User: Here are a GNAT family protein from Roseobacteraceae and an 87-residue minibinder designed against it. How does the starting design sit?

Target: MHSLNEADKRARLTIGLFGEAHLDRGIGREAICLTLDHAFGDMGLHRVDLRVLSYNQHAIRCYTSCGFVHEGTEREAAWVGGAWHDDWIMGILADEHYERRK

Starting design: MIKPLSKREFESEKGDKFIFGVYKIELDEDYTVDPFILYDKNKNEAYLVAVISKNKNGDIKAVELEDDEELIEKIKELVEEVKEEEQ

The two are predicted to dock like this:
């Protein structure tokens, strides 16, 4: 996907810091929310998405609490620990973020 | 000395203090990357939260970090500089 003259106003976040770390869930959520504040505010984006390993329930709960919605599954997209695992695609829209951020 | 595009401090319910910063890395004339870095003042640890990229024409594209070793090294350097600066 690309834009030469008219941007789709979307981005993919690469997020890798909420694994099994003992970071408080509130801190992780706030960091993601601040990221979205910048993305939807200063950058003027309409949509943000991300990829997350399907078994990473801690990260998925965090993203869900920020308003990300499961939009699809990339079946067996990752080789981890001697097994194939699915990647989830999760997304959020600017209006959804602002509504939750109130 | 690093100049973030924006910087905010916040505190957990337990009193742990954090600094969240948005930074910029210029890769070439037409391409920039905005890393989002969280510094934990109590643990003296810095974390890459997210990366967003855009070209200078205003188009915004996703960045695949695992595919760009030069970008990965620049981000690693930035994370260490943030840690040193915020100590």
């Amino acid at each position: 996907m690309h834009s030469l003259n008219e941007a789709d106003k979307r981005a993919r976040l690469t997020i890798g810091l909420f694994g099994e770390a003992h970071l408080d869930r509130g801190i992780g959520r706030e960091a993601i929310c601040l990221t979205l504040d910048h993305a939807f505010g200063d950058m003027g984006l309409h949509r943000v998405d991300l990829r997350v390993l399907s078994y990473n329930q801690h990260a998925i709960r965090c993203y869900t609490s920020c308003g990300f919605v499961h939009e699809g599954t990339e079946r067996e997209a990752a080789w981890v620990g001697g097994a194939w695992h699915d990647d989830w695609i999760m997304g959020i829209l600017a209006d959804e973020h602002y509504e939750r951020r109130k | 000395m690093i100049k973030p595009l924006s910087k905010r401090e916040f505190e957990s319910e337990k009193g742990d203090k954090f600094i969240f910063g948005v930074y910029k890395i210029e890769l070439d004339e037409d391409y920039t990357v905005d890393p989002f870095i969280l510094y934990d003042k109590n643990k003296n640890e810095a974390y890459l939260v997210a990366v967003i990229s855009k070209n200078k024409n205003g188009d915004i594209k996703a960045v695949e970090l695992e595919d760009d070793e030069e970008l990965i090294e620049k981000i690693k350097e930035l994370v260490e500089e943030v840690k040193e600066e915020e100590q």

Reply: The binder lays its strands across a helical patch and an exposed strand of the target. Binder Phe10, Phe18, Phe20, Val22 and Phe36 cover the target's Ile27, Ala31, Leu34, Thr35 and His38. The binder's fifth strand runs alongside the target's, with a backbone hydrogen bond from binder Val51 to target Thr14. Binder Lys14 and Glu64 form salt bridges with target Asp24 and Arg12, respectively. Every structure and outcome here is a computed prediction, and none is an experimental measurement.

User: What happens with glutamate in place of the binder's Lys61?

Reply: The swap is computed to be neutral, so the starting design remains the incumbent. Neither side chain at this loop position holds on to the target. Binder Glu64 loses its salt bridge to target Arg12, at no apparent cost.

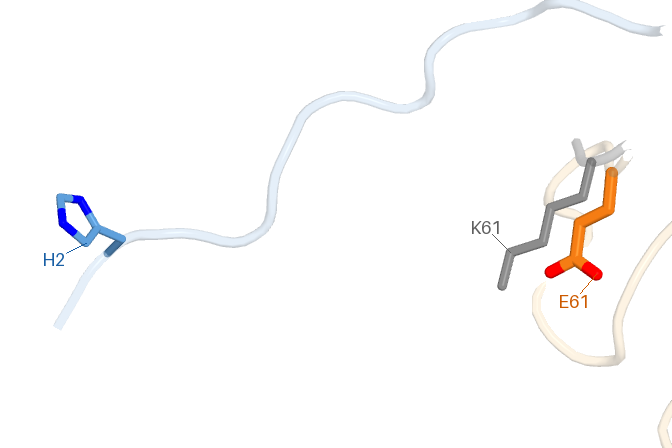
Glutamate in place of Lys61 near target His2, with the old side chain gray, the new one orange and target residues blue. Here and below, any dashes link polar atoms that lie close in one sampled model; some don't hold up in repeat predictions, and the text doesn't count them.

User: And proline in place of Lys61, with aspartate in place of Glu64?

Reply: Predicted binding is about the same, and neither is kept. Proline makes no lasting contact, and the shorter aspartate gives up the bridge to target Arg12. The pose shifts, and binder Ile60 and Ala62 leave target Leu45 and Arg12, suggesting that this loop's contacts are negotiable.

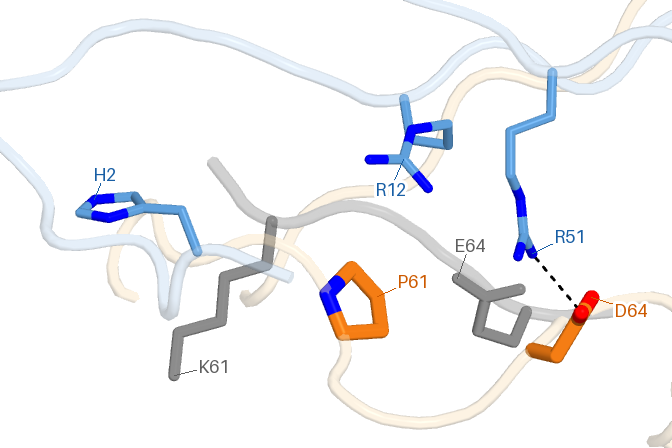
Proline in place of Lys61 and aspartate in place of Glu64, with target His2, Arg12 and Arg51.

User: Asparagine in place of Asp59?

Reply: It is expected to make no difference. In this loop, aspartate only grazes target Ala7, and asparagine finds no regular partner. The incumbent stays.

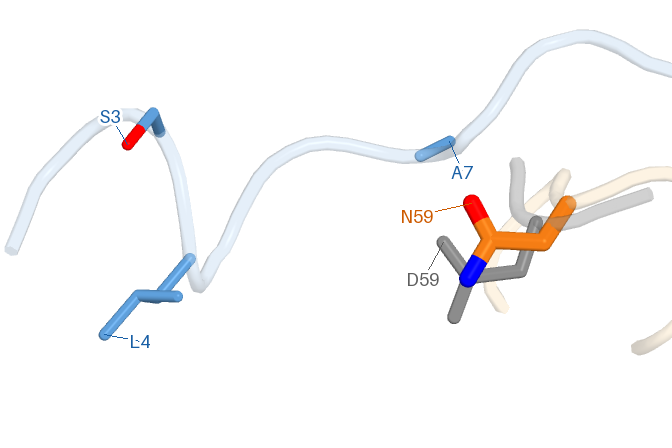
Asparagine in place of Asp59, with target Ser3, Leu4 and Ala7.

User: What about glycine in place of Ala50 and serine in place of Ile60?

Reply: This design is expected to be a stronger binder and becomes the incumbent. Ala50, in the fifth strand, rests against target Leu13, whereas glycine lightly brushes Thr14, Ile15 and Gly16. Serine gives up the isoleucine's loop contacts with target Ala11 and Leu45. Removing a methyl group may let the strands settle together, but the swaps arrive as a pair, so neither can take the credit.

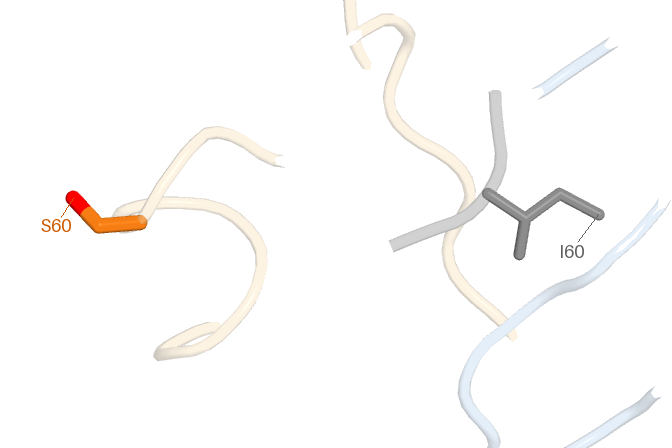
Serine in place of Ile60, with the old binder laid onto the new pose and no target residue close enough to draw.

User: Serine in place of Lys56, plus glutamine in place of Asn57?

Reply: The pair is computed to be neutral and is left behind. Neither loop position engages the target steadily, before or after.

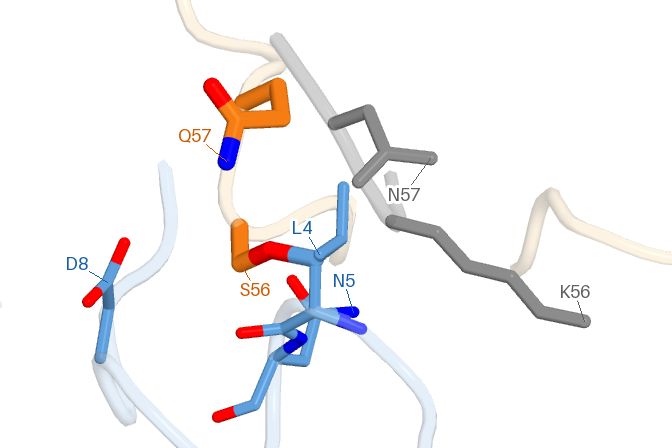
Serine in place of Lys56 and glutamine in place of Asn57, with the old binder laid onto the new pose, near target Leu4, Asn5 and Asp8.

User: How does arginine in place of Asp34 fare?

Reply: It is expected to help, and it joins the incumbent. Aspartate, in the fourth strand, hydrogen bonds to target His38. Arginine keeps that bond and also lies against target Met43. The gain could come from its longer reach or from removing a negative charge.

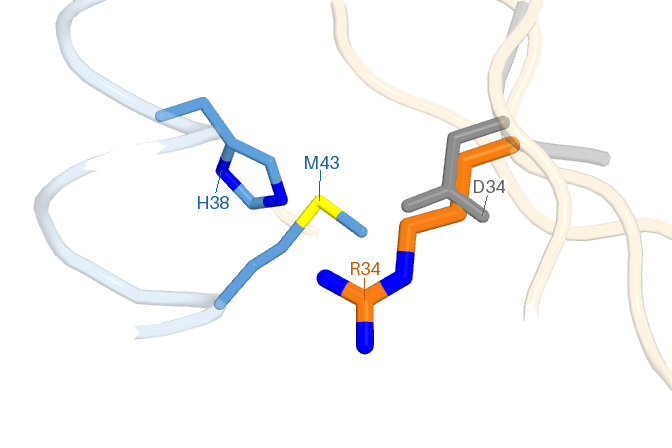
Arginine in place of Asp34, with target His38 and Met43.

User: Lysine in place of Val79?

Reply: The swap is computed to be favorable and is carried forward. Valine, on the binder's helix, has no stable target contact, while the long, positive lysine forms a salt bridge with target Glu20. That pairing is a plausible cause, though binder Val51 also gains contact with target Thr14.

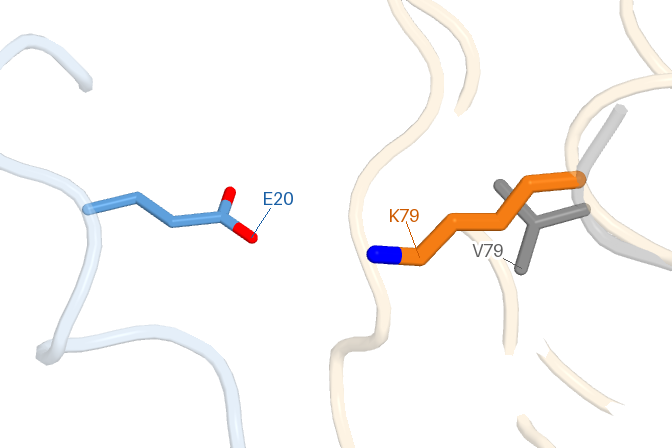
Lysine in place of Val79, with target Glu20.

User: Arginine in place of Lys54?

Reply: Predicted binding holds level, so the incumbent stands. Lysine, in the fifth strand, skims target Arg10 and Leu45. Arginine leans on Met43, but the added contact brings no evident benefit.

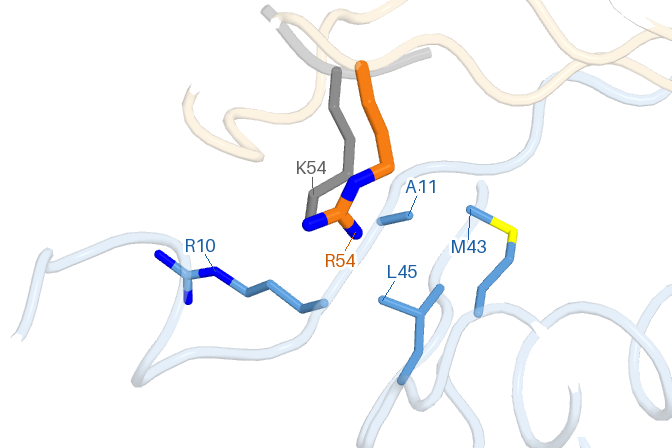
Arginine in place of Lys54, with target Arg10, Ala11, Met43 and Leu45.

User: Suppose arginine in place of Lys54 comes with lysine in place of Ser6?

Reply: That too is computed to be neutral, and neither is adopted. Arginine again meets target Met43. In the first strand, Ser6 just reaches target His38, while lysine forms a salt bridge with Asp42. Exposed charge pairs compete with water, which may be why this one adds so little.

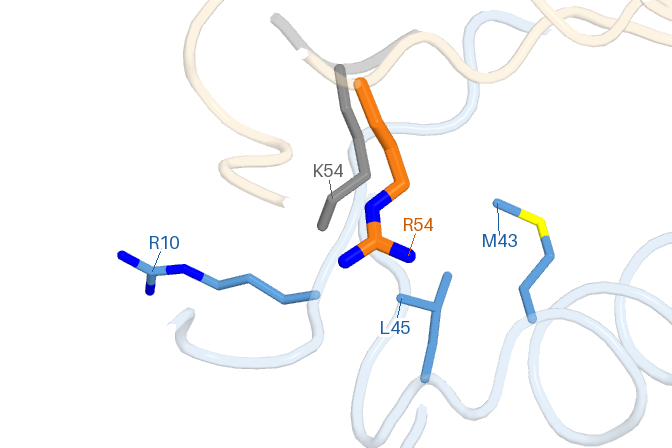
Arginine in place of Lys54, with target Arg10, Met43 and Leu45.

User: What about asparagine in place of Arg34?

Reply: It is expected neither to help nor to hurt, and arginine stays. Asparagine loses the hydrogen bond to target His38 and only grazes Met43. Arginine's advantage over aspartate may therefore owe more to shedding the negative charge than to its own contacts.

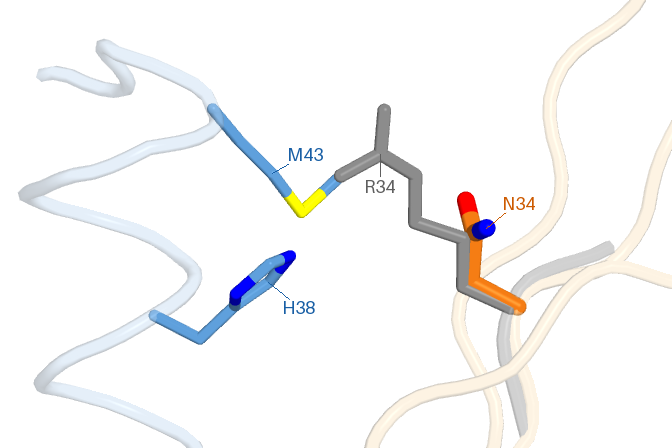
Asparagine in place of Arg34, with target His38 and Met43.

User: And asparagine in place of Asp59, on the present incumbent?

Reply: Again no change in binding is expected, so aspartate remains. Asp59 now hydrogen bonds to target Asn5, whereas asparagine simply rests against it. Binder Lys54 also picks up target Met43. The hydrogen bond appears dispensable.

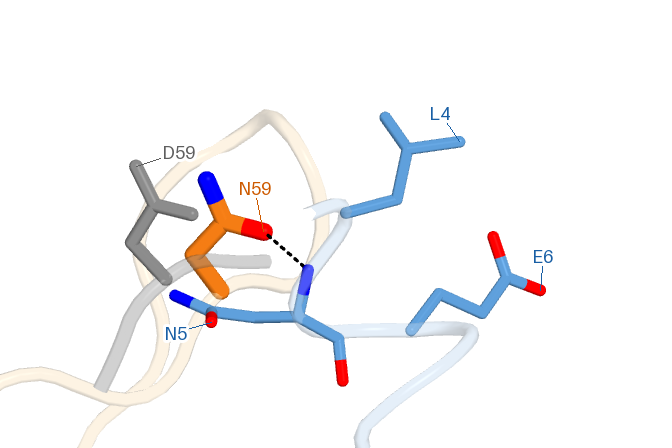
Asparagine in place of Asp59, with target Leu4, Asn5 and Glu6.

User: Arginine in place of Gly50?

Reply: This design is expected to be a far weaker binder and is discarded. Glycine sits lightly against the target stretch from Leu13 to Gly16, while with arginine the binder has no reliable predicted placement. A spot that accommodates glycine or alanine probably lacks room for a long, charged side chain.

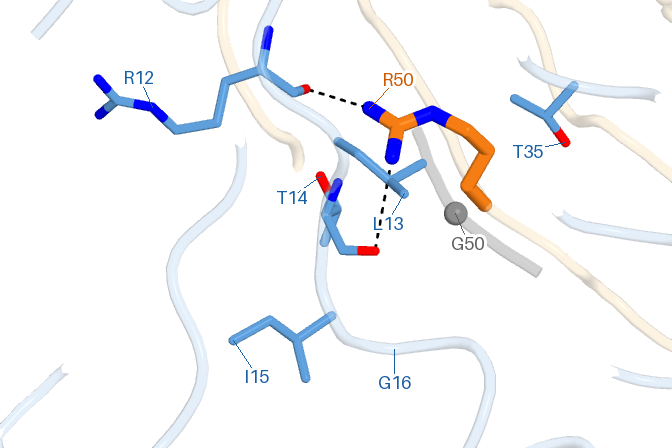
Arginine in place of Gly50, with target Arg12 through Gly16 and Thr35.

User: Phenylalanine in place of Tyr23, and phenylalanine in place of Leu48?

Reply: Together they are expected to hurt badly, so the incumbent stays. Position 23, in a loop, stays clear of the target either way. In the fifth strand, Leu48 shares a backbone hydrogen bond with target Leu17, which phenylalanine trades for contact with target Gly16 and Phe18. Binder Val63 also loses its backbone bond to target Thr14. The ring may disrupt the strand pairing, though the other swap could contribute.

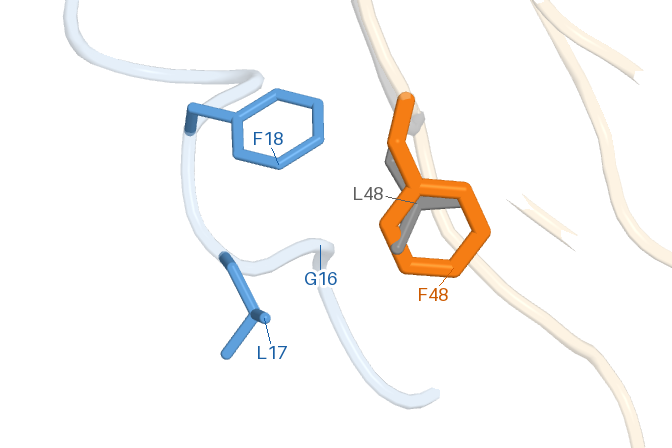
Phenylalanine in place of Leu48, with target Gly16, Leu17 and Phe18.

User: Methionine in place of Phe10, with phenylalanine in place of Tyr47?

Reply: The pair is computed to be unfavorable and is dropped. Methionine keeps the first strand's contacts with target Ile27, Glu30 and Leu34. Tyr47, in the fifth strand, lies against target Glu20 and Leu23, but without its hydroxyl the ring only brushes Leu17 and Leu23. Binder Lys79 loses its bridge to Glu20, although Arg34 gains one to target Asp42. Loosening around Glu20 may explain the result, but neither swap is tested alone.

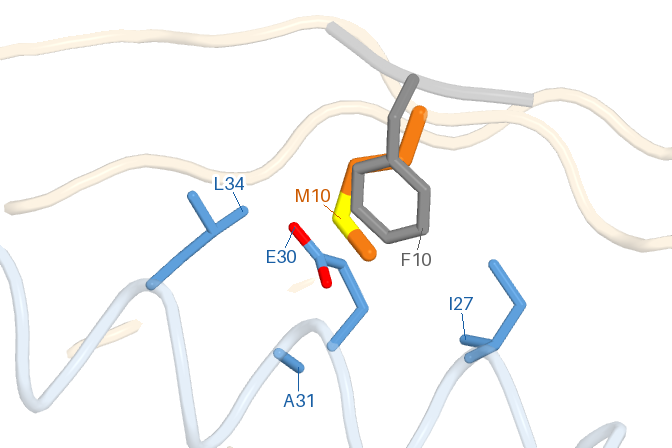
Methionine in place of Phe10, with target Ile27, Glu30, Ala31 and Leu34.

User: Histidine in place of Arg34?

Reply: Binding is expected to stay about the same, and arginine is retained. Histidine keeps contact with target Met43 but lacks the bond to His38, and binder Val51 loses side-chain contact with target Thr14. Like asparagine, it suggests that position 34 can manage without that hydrogen bond.

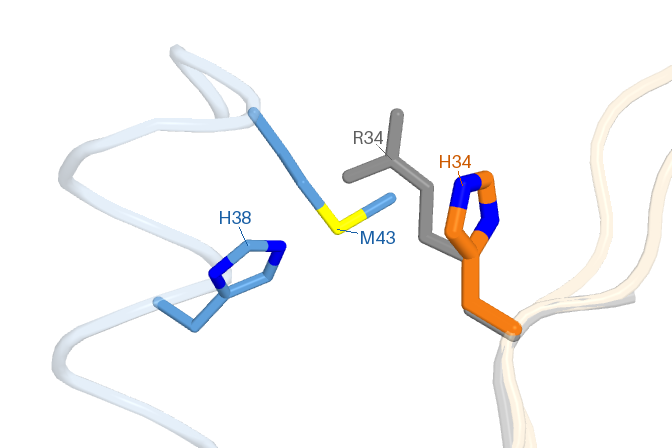
Histidine in place of Arg34, with target His38 and Met43.

User: Serine in place of Lys43, and tyrosine in place of Asn57?

Reply: These loop swaps are computed to be neutral and are not kept. Serine loses the lysine's faint contact with target His22, while tyrosine skims target Asn5 and Glu6 where asparagine has no partner. Such glancing contacts seem to count for little.

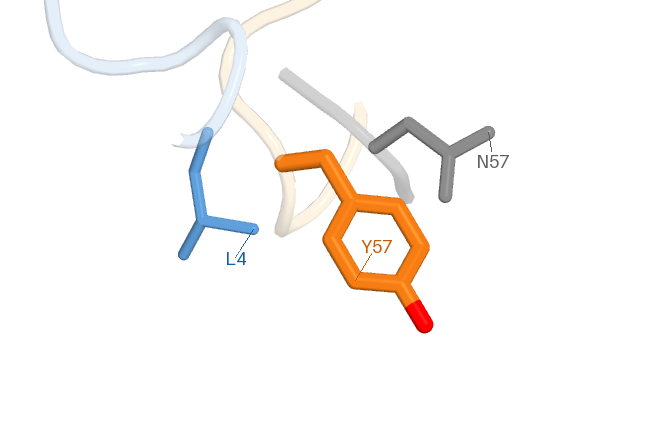
Tyrosine in place of Asn57, with target Leu4.

User: Threonine in place of Val22?

Reply: It is computed to be strongly unfavorable, so valine stays. Val22, in the second strand, presses against target His38, and with threonine no dependable pose emerges. The two are similar in shape, so the likely trouble is a hydroxyl where a methyl group suits the site, though there are no new contacts to confirm that.

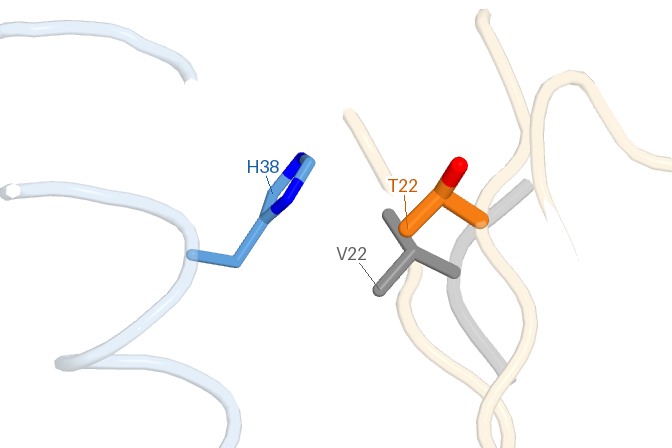
Threonine in place of Val22, with target His38.

User: Phenylalanine in place of Leu38?

Reply: This design is expected to be a weaker binder and is set aside. Leucine, in the fourth strand, lightly touches target Leu23, Ile27 and Ala31. Phenylalanine sits more firmly on Ile27 and Ala31, but binder Phe10 and Ser12 lose Ile27, and Phe20 loses Ala31. The larger ring seems to displace its neighbors.

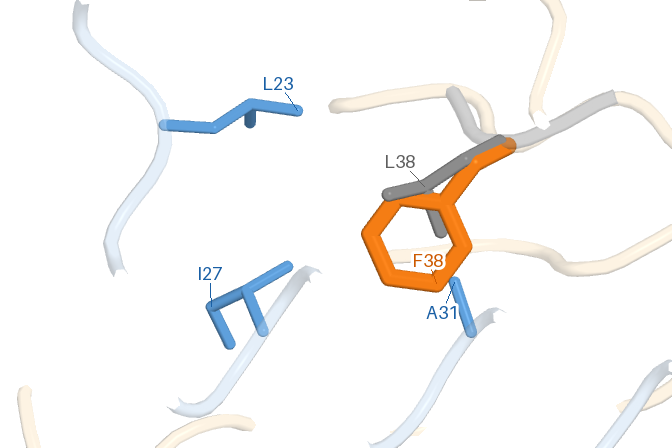
Phenylalanine in place of Leu38, with target Leu23, Ile27 and Ala31.

User: And phenylalanine in place of Leu38 together with aspartate in place of Ser60?

Reply: The combination is expected to hurt, and the incumbent is unchanged. Phenylalanine rests on target Ile27. Aspartate keeps the contact Ser60 now has with target Ala11 and adds a salt bridge to Arg10, but binder Leu48 and Val63 lose their backbone bonds to target Leu17 and Thr14. Phenylalanine is unfavorable alone, so aspartate may be harmless, but it does not rescue the design.

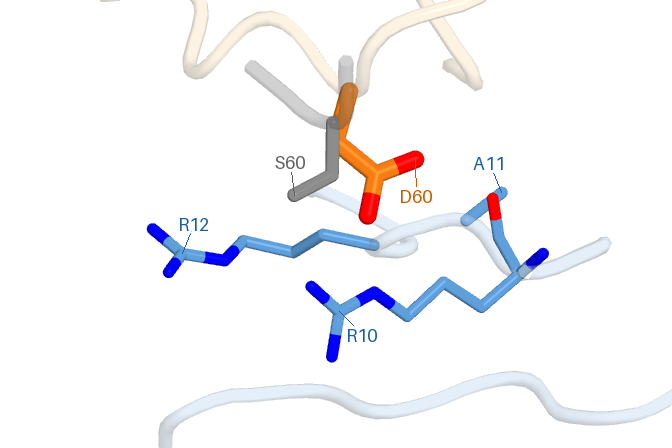
Aspartate in place of Ser60, with target Arg10, Ala11 and Arg12.

User: Which design comes out best overall?

Reply: The one carrying Arg34, Gly50, Ser60 and Lys79. It is expected to be a far stronger binder than the starting design, and its interface is predicted with confidence.

Final design: MIKPLSKREFESEKGDKFIFGVYKIELDEDYTVRPFILYDKNKNEAYLVGVISKNKNGDSKAVELEDDEELIEKIKELKEEVKEEEQ

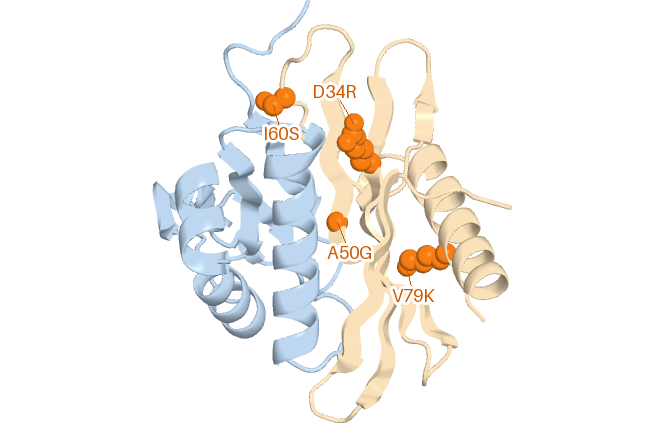
The whole final complex, with the target pale blue, the binder pale orange and the side chains that differ from the start as orange spheres.

User: So what does this target want from a binder?

Reply: The predictions favor a closely paired strand beside a well-fitted nonpolar patch. Binder Leu48, Val49 and Val51 make backbone hydrogen bonds with target Leu17, Gly16 and Thr14, respectively, and binder Ile52 covers target Ala11, Leu13 and Met43. Within that strand, position 50 is best kept very small.

Over the target's helical surface from Ile27 to His38, the favored design uses aromatic side chains at binder positions 10, 18, 20 and 36, nonpolar valine at 22, and a modest leucine at 38. At the rim, the predictions favor lysine at 79, with Tyr47 also meeting target Glu20, and arginine, asparagine or histidine over aspartate at 34. The swaps tried at loop positions 56, 57, 59, 61 and 64 matter little.

They disfavor arginine at 50, threonine at 22 and phenylalanine at 38, and, less certainly, phenylalanine at 48 or losing the hydroxyl at 47. An extra contact is not expected to pay if it disturbs the strand pairing or the nonpolar patch.